# A minibinder interface with an Acinetobacter DUF4065 protein

The target was a DUF4065 domain-containing protein from Acinetobacter.

Target sequence: MDNKKYIAMDIANYIIWYVNKDQESPLGGLTPLKLQKILYYVAANYLKKHEVLLFDEPFQKWQYGPVVKEVYREFKSANIYHISKPKSLIEESSDAPFGIHKRDFKEGLFLSDKKFVEIADPIIEKLISRKAFDLVEMTHEENAWSRYEPEINSGTQNLTYSMSELKQAKDI

Starting minibinder: SRKYTPEEIEDIIIEGLWGLEPYKEEYGDKARELVREFVLELKKKFTKEELKAAVELLRGILGDELADEIIEIVNE

Modelled complex:
């Protein structure tokens, strides 16, 4: 796979867009915690189907399940109960005057990626209606998380999911 | 003015507490102050009965100690 490499926020932005594309009838309430769980199942099931990581940022093992820290940082404000819009991304660029470049979300780039949408869309639709608590419990039932529960609960930092552990995710 | 379902209230609680997780090691005892401030904000939006019901449904994930602490603040 040499031409569809994403960063984690690209996939998060797609999920946000997909849930909210009909503003009068969103598919459901998308919170930061639900976003992480949907992101996890999309990425893990894409890996199981296509043997390719959607993005290089690792999932970490947190008390409430898998988290990509880079995505967490984008949505950590306490006054965001429902996320309704994709975020423009700030990227480092050696060619830019201040070493940064802004990139806006464009759904068309993802919609043309049929391998991606055929995995992502059904998962988003199935999971968005679930309670955040239920999604957390789903991840806790997987050995990739539960085998480390004592370490996670004691505050051990930087526990990450390996590729083999991601493949233990439930089929959605 | 807008009503929240019990499930939405549970989601709001767990999202707020989840937001404190990366700071637990860094803040230590101050993390309990952050939990208190968060619960006080919840009390502005929800009734004591709504909050207690949601905390009891989350008890399995929160653990008894944190759940009891939150209920104590709710009852103040």
């Amino acid at each position: 796979m040499d031409n569809k490499k994403y960063i984690a926020m690209d996939i998060a932005n797609y999920i946000i867009w997909y849930v909210n594309k009909d503003q009068e009838s969103p598919l459901g309430g998308l919170t930061p915690l639900k976003l992480q769980k949907i992101l996890y199942y999309v990425a893990a099931n894409y890996l199981k189907k296509h043997e390719v990581l959607l993005f290089d940022e690792p999932f970490q093992k947190w008390q409430y399940g898998p988290v990509v820290k880079e995505v967490y940082r984008e949505f950590k404000s306490a006054n965001i109960y429902h996320i309704s819009k994709p975020k423009s991304l700030i990227e480092e660029s050696s060619d830019a005057p201040f070493g940064i470049h802004k990139r806006d979300f464009k759904e068309g780039l993802f919609l043309s990626d049929k391998k991606f949408v055929e995995i992502a869309d059904p998962i988003i639709e199935k999971l968005i209606s679930r309670k955040a608590f239920d999604l957390v419990e789903m991840t806790h039932e997987e050995n990739a998380w539960s085998r480390y529960e004592p370490e996670i609960n004691s505050g051990t930092q930087n526990l990450t999911y390996s590729m083999s552990e991601l493949k233990q995710a439930k089929d959605i | 003015s807008r009503k929240y379902t019990p499930e939405e209230i549970e989601d709001i609680i767990i999202e707020g507490l989840w937001g404190l997780e990366p700071y637990k090691e860094e803040y230590g005892d101050k993390a309990r102050e952050l939990v208190r401030e968060f619960v006080l904000e919840l009390k502005k939006k929800f009734t004591k009965e709504e909050l207690k019901a949601a905390v009891e449904l989350l008890r399995g994930i929160l653990g008894d100690e944190l759940a009891d602490e939150i209920i104590e603040i709710v009852n103040e």

All structures and binding outcomes here were predicted by a model, not measured.

## The pocket around target Trp62 and Tyr72

The first step put phenylalanine in place of Trp18 on binder helix 1, where tryptophan lay among target Pro32, Leu33, Gln36, Trp62, Tyr64, Val67 and Tyr72. In the prediction, this mutant looked like an improvement. Phe18 kept those neighbours and added a backbone hydrogen bond to target Tyr72, perhaps because the smaller ring let the helix settle. The variant became the template, the best design so far and the base for further swaps.

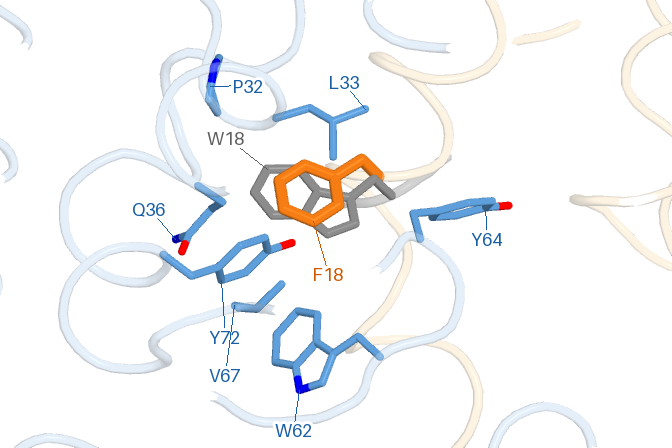
Phenylalanine (orange) in place of binder Trp18 (gray), with target residues including Leu33, Trp62, Tyr64 and Tyr72 in blue. The close-ups each come from a single predicted structure, whose polar contacts are dashed; only those that persist from model to model count as bonds in the text.

Alanine in place of Phe18 removed the binder's ring from that same pocket. Predicted engagement of the target waned. The model could not place the binder reliably, which suggested that a methyl group left too much of the pocket empty.

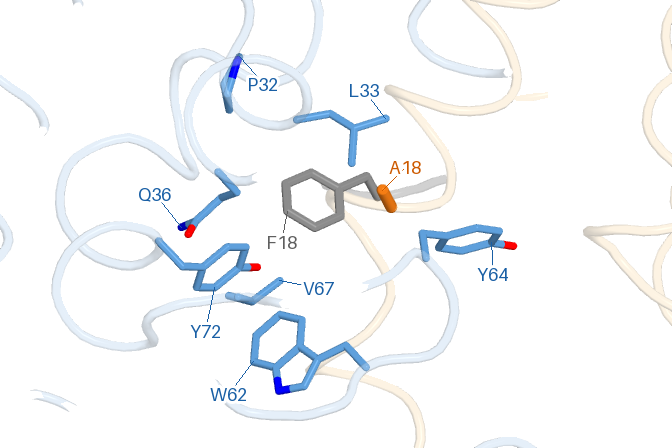
Alanine in place of binder Phe18, among target Leu33, Trp62, Tyr64 and Tyr72.

The next step combined valine in place of the pocket residue Phe18 with alanine in place of Asp11. That helix 1 aspartate had touched target Lys131 and Ala132 and hydrogen-bonded to the backbone of Ala132 and Phe133. The pair was notable for severely impairing modelled binding. No dependable pose emerged, and the lost ring, the lost hydrogen bonds or both could have been responsible.

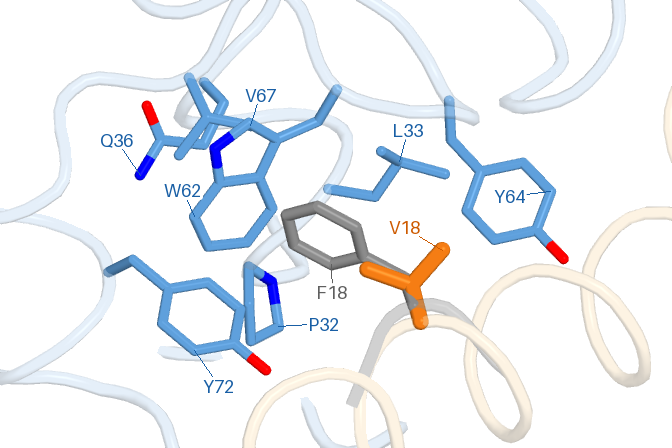
Valine in place of binder Phe18, laid onto the template's pose beside target Leu33, Trp62 and Tyr72.

## The surface around target Phe133 and Leu33

On binder helix 3, isoleucine went in place of Leu57, which had only grazed target Phe133. Our model estimated that the swap boosted binding. Ile57 rested against the Phe133 ring, probably because branching nearer the backbone brought nonpolar surface within reach. It joined Phe18 in the template.

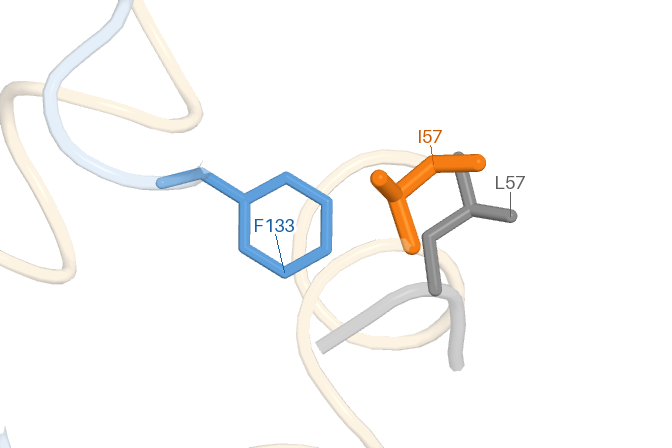
Isoleucine in place of binder Leu57, beside target Phe133.

Leucine in place of Glu15 came together with valine in place of Ile57. Binder Glu15 had touched target Thr31, Leu33 and Ile80, hydrogen-bonding to Thr31 and the Leu33 backbone, while Ile57 had met target Phe133. This variant was predicted to engage the target far less strongly than the template did, and its placement was uncertain. Leucine's side chain cannot form hydrogen bonds and valine has less reach than isoleucine, so either swap might have contributed.

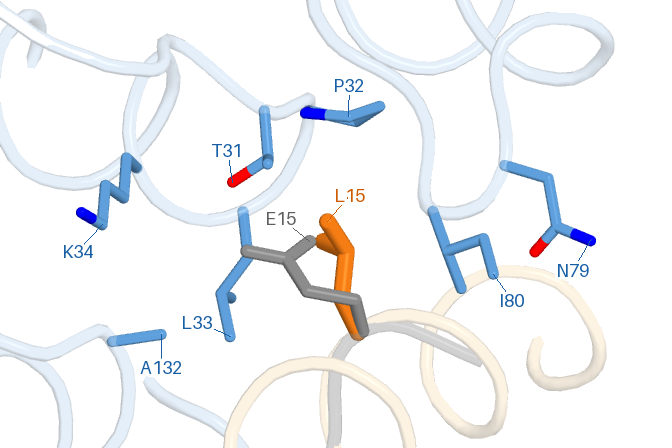
Leucine in place of binder Glu15, overlaid on the template's pose near target Thr31, Leu33 and Ile80.

Another step paired tyrosine in place of Ile14 with tryptophan in place of Glu15. The binder's isoleucine had sat against target Leu33, Tyr64 and Val136, next to the glutamate's bonds to Thr31 and Leu33. Honestly, the modelled mutant looked like a long slide backward. It had no trustworthy pose, so crowding by two large rings and the loss of the glutamate's bonds remained only plausible explanations.

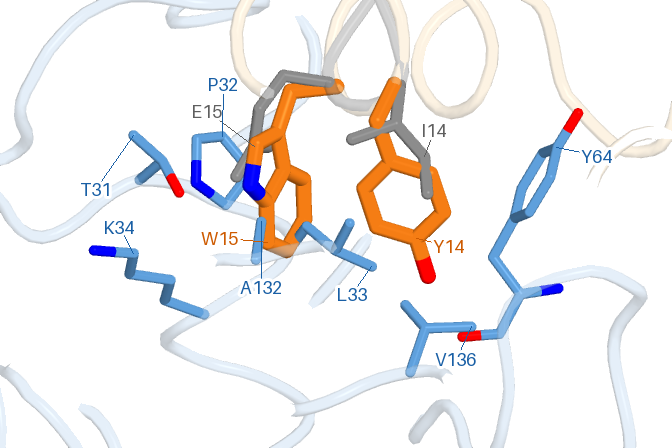
Tyrosine and tryptophan in place of binder Ile14 and Glu15, laid onto the template's pose near target Thr31, Leu33, Tyr64 and Val136.

Alanines then went in place of both Glu10 and Gly19 on binder helix 1. The glutamate had formed a salt bridge with target Lys131, and the glycine's backbone had hydrogen-bonded to target Tyr72. Computed engagement intensified greatly. Ala19 kept the backbone bond, while Ala10 gave up the salt bridge and touched target Phe133. Binder Glu7 and Ile14 also reached Phe133, binder Ile61 traded target His140 for Tyr64, and binder Leu62 lost a backbone bond to target Gln63.

Fuller burial of target Phe133 may have helped, as may a steadier helix, since alanine favors helices much more than glycine does. Neither swap was tested alone, and both entered the template.

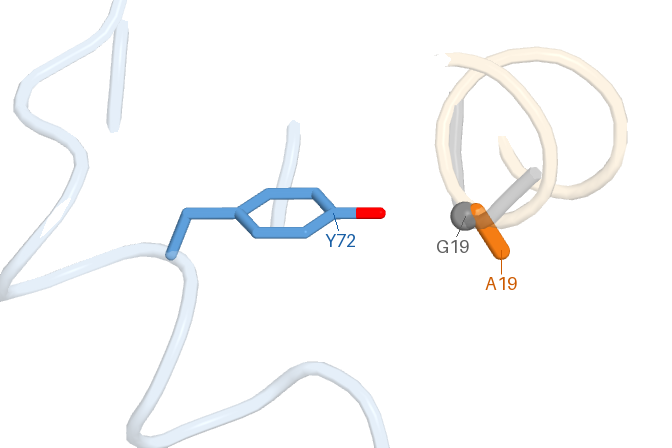
Alanine in place of binder Gly19, beside target Tyr72.

Glutamate in place of Ile14 changed a binder side chain that now lay against target Leu33, Tyr64 and Phe133. The swap was worth a look because it sharply impaired predicted binding. Glu14 kept those neighbours and hydrogen-bonded to the Phe133 backbone, but binder Asp11 lost its hold on target Lys131 and Ala132. Burying a polar group there probably cost more than the new bond repaid.

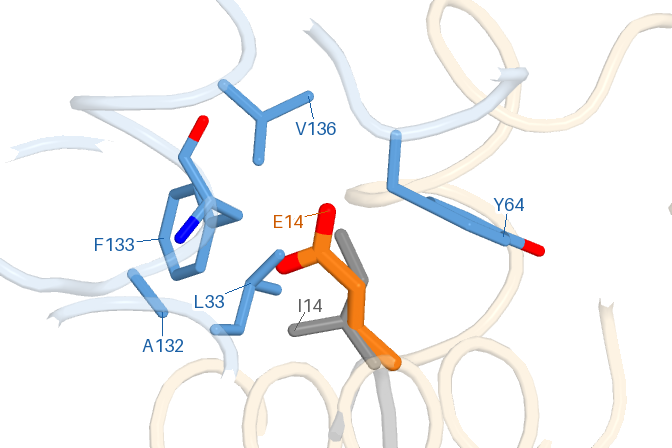
Glutamate in place of binder Ile14, among target Leu33, Tyr64, Phe133 and Val136.

Glutamine in place of Ile14 brought a neutral amide to the same nonpolar patch. By our model's estimate, it greatly diminished binding. Gln14 made the same contacts as the glutamate, while binder Asp11 parted from target Ala132 and binder Leu58 from target Phe133. Charge alone could not explain both results, so the patch seemed to disfavor polarity itself.

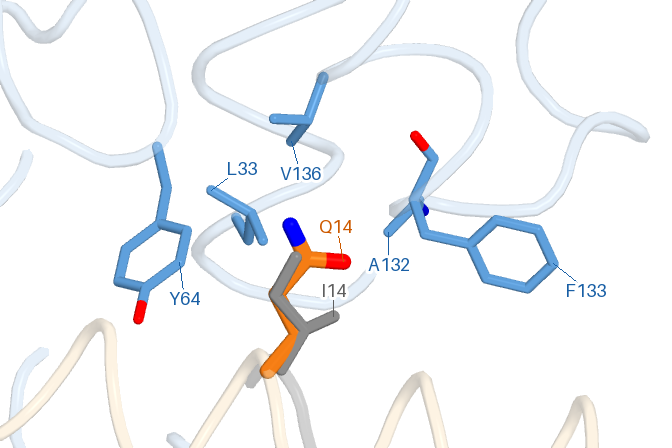
Glutamine in place of binder Ile14, with target Leu33, Tyr64, Ala132 and Phe133.

Tyrosine in place of Asp11 replaced the binder carboxylate that sat by target Lys131 and bonded to the backbone of Ala132 and Phe133. As modelled, the mutant looked like a setback. Tyr11 touched those residues and target Thr31, but kept only the Ala132 bond. Binder Glu7 and Ile14 left target Phe133 and binder Glu21 left target Tyr64, although Glu7 gained a salt bridge to target Lys131 and binder Ile61 reached target His140. A compact carboxylate apparently suited this stretch of backbone better than a bulky ring.

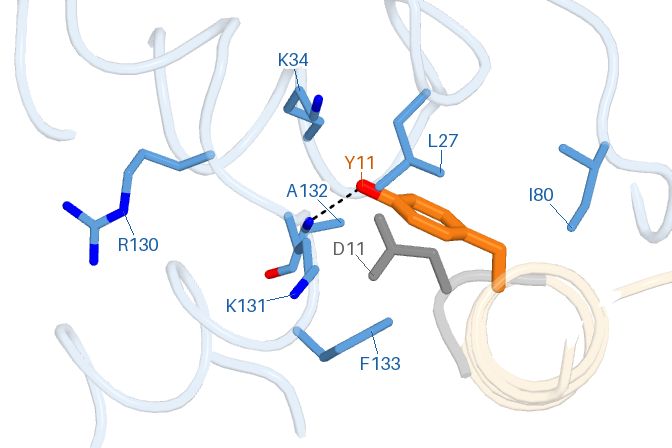
Tyrosine in place of binder Asp11, near target Lys131, Ala132 and Phe133.

## The target's loops and the adjoining nonpolar surface

Further along binder helix 1, serine went in place of Glu25, which had leaned on Gly155 in a target loop. Predicted engagement persisted essentially unchanged. Ser25 hydrogen-bonded to target Gln157 instead, seemingly an even exchange at the rim, and the template kept its glutamate.

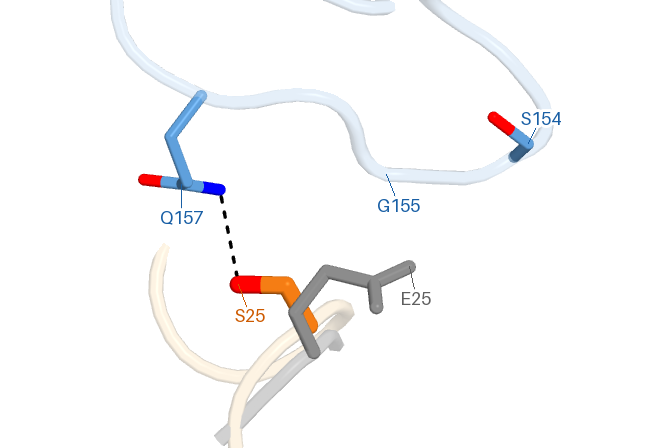
Serine in place of binder Glu25, near target Ser154, Gly155 and Gln157.

Tryptophan in place of Phe18 was then combined with threonine in place of Lys24. The binder's phenylalanine had filled the pocket by target Tyr72, and its lysine had hydrogen-bonded to target Gln63. The pair stood out for heavily impairing computed binding. Trp18 lacked the contact with target Trp62 and the backbone bond to Tyr72, Thr24 found no lasting partner, and binder Glu21 lost target Tyr64. This agreed with the first step's preference for phenylalanine, though losing the lysine may have added to the cost.

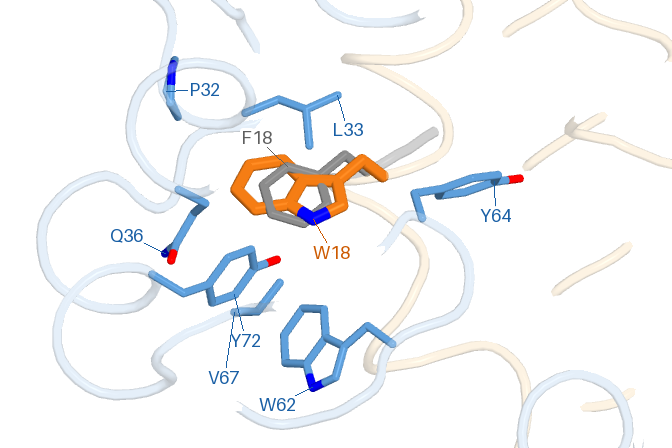
Tryptophan in place of binder Phe18, among target Leu33, Trp62, Tyr64 and Tyr72.

On binder helix 3, isoleucine in place of Leu58 reshaped a contact with target Phe133. Our model estimated little change in binding. Ile58 still met that ring, although binder Leu62 slipped off target Tyr64. Either isomer appeared adequate here, and the template retained leucine.

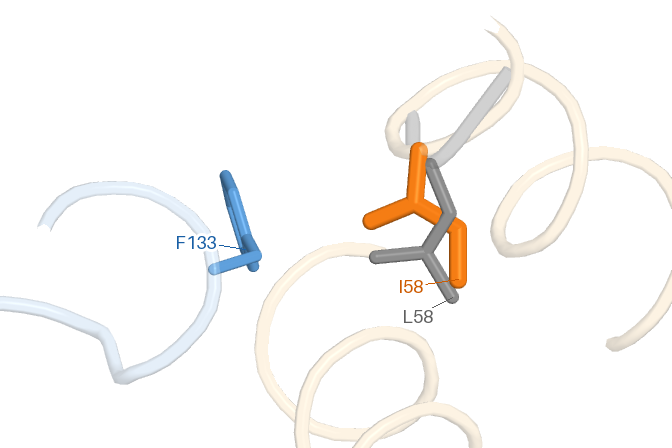
Isoleucine in place of binder Leu58, beside target Phe133.

Aspartate in place of Phe18 and histidine in place of Glu25 changed both the binder's pocket ring and its contact with target Gly155. In the model, this variant engaged the target far more weakly than the template did. Asp18 touched only target Leu33, while His25 hydrogen-bonded to target Gln157 and binder Ala19 reached target Asn79. Binder Glu15 lost its bond to the target Leu33 backbone, and binder Ile61 left target Glu137. A short, charged residue in a largely nonpolar pocket was the likelier cause, but the step did not separate the swaps.

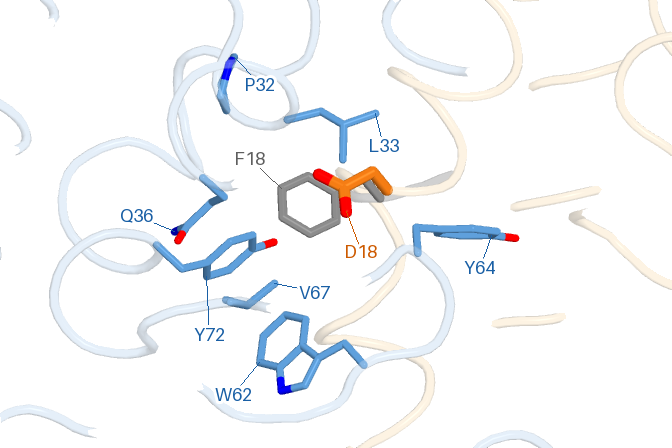
Aspartate in place of binder Phe18, with target Leu33, Trp62, Tyr64 and Tyr72.

Tyrosine went in place of Glu21, a binder residue that had lain along target Trp62, Gln63 and Tyr64 and bonded to the Gln63 backbone. Honestly, the prediction looked like a wash. Tyr21 touched only Trp62 and Gln63, without the bond. Binder Pro22 lost target Trp62, and binder Ile61 gained target His140. The ring's broad surface may have offset the losses, but the swap was not kept.

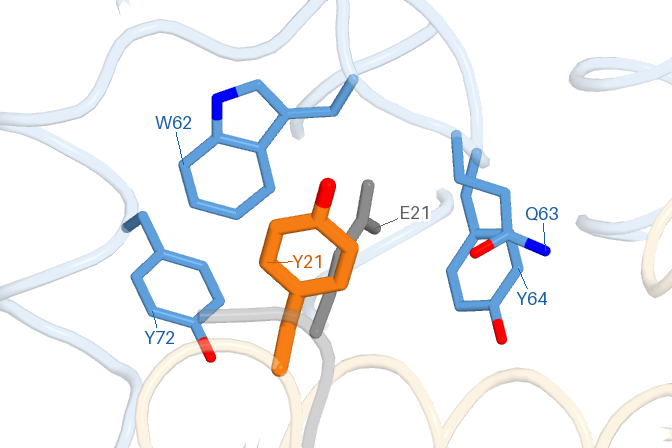
Tyrosine in place of binder Glu21, near target Trp62, Gln63, Tyr64 and Tyr72.

## The whole interface

The best design carried alanine in place of Glu10, phenylalanine in place of Trp18, alanine in place of Gly19 and isoleucine in place of Leu57. Its interface was modelled with confidence, and its predicted binding was far better than the starting design's.

Final sequence: SRKYTPEEIADIIIEGLFALEPYKEEYGDKARELVREFVLELKKKFTKEELKAAVEILRGILGDELADEIIEIVNE

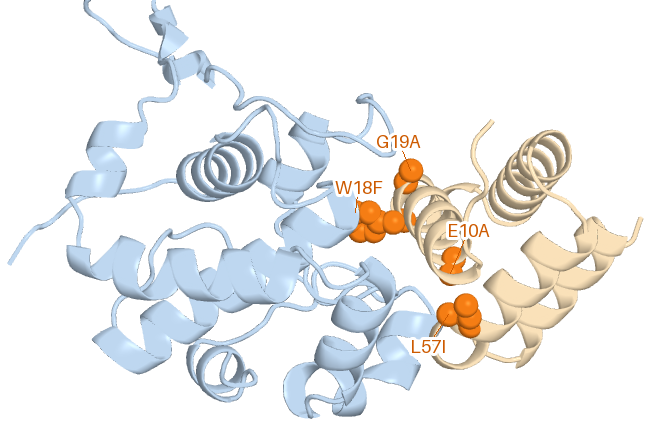
The final complex, with the target pale blue, the binder pale orange and side chains that differ from the start as orange spheres.

The predictions favored a nonpolar core on binder helix 1, with phenylalanine at position 18 for the pocket by target Trp62 and Tyr72, and isoleucine at 14 against target Leu33, Tyr64 and Phe133. They also favored alanines at 10 and 19, as a pair, and aliphatic cover for target Phe133 from binder Ile57, Leu58 and Ile61. Binder Asp11 and Glu15 supplied hydrogen bonds to the target backbone and Lys24 one to target Gln63. All seemed worth keeping, although Glu15 and Lys24 were changed only alongside other residues.

Binder positions 21, 25 and 58 each tolerated the one alternative tried alone. The predictions argued against polar residues at 14, tyrosine at 11, and either tryptophan or a small side chain at 18. A new hydrogen bond did not make up for putting a polar group in the core.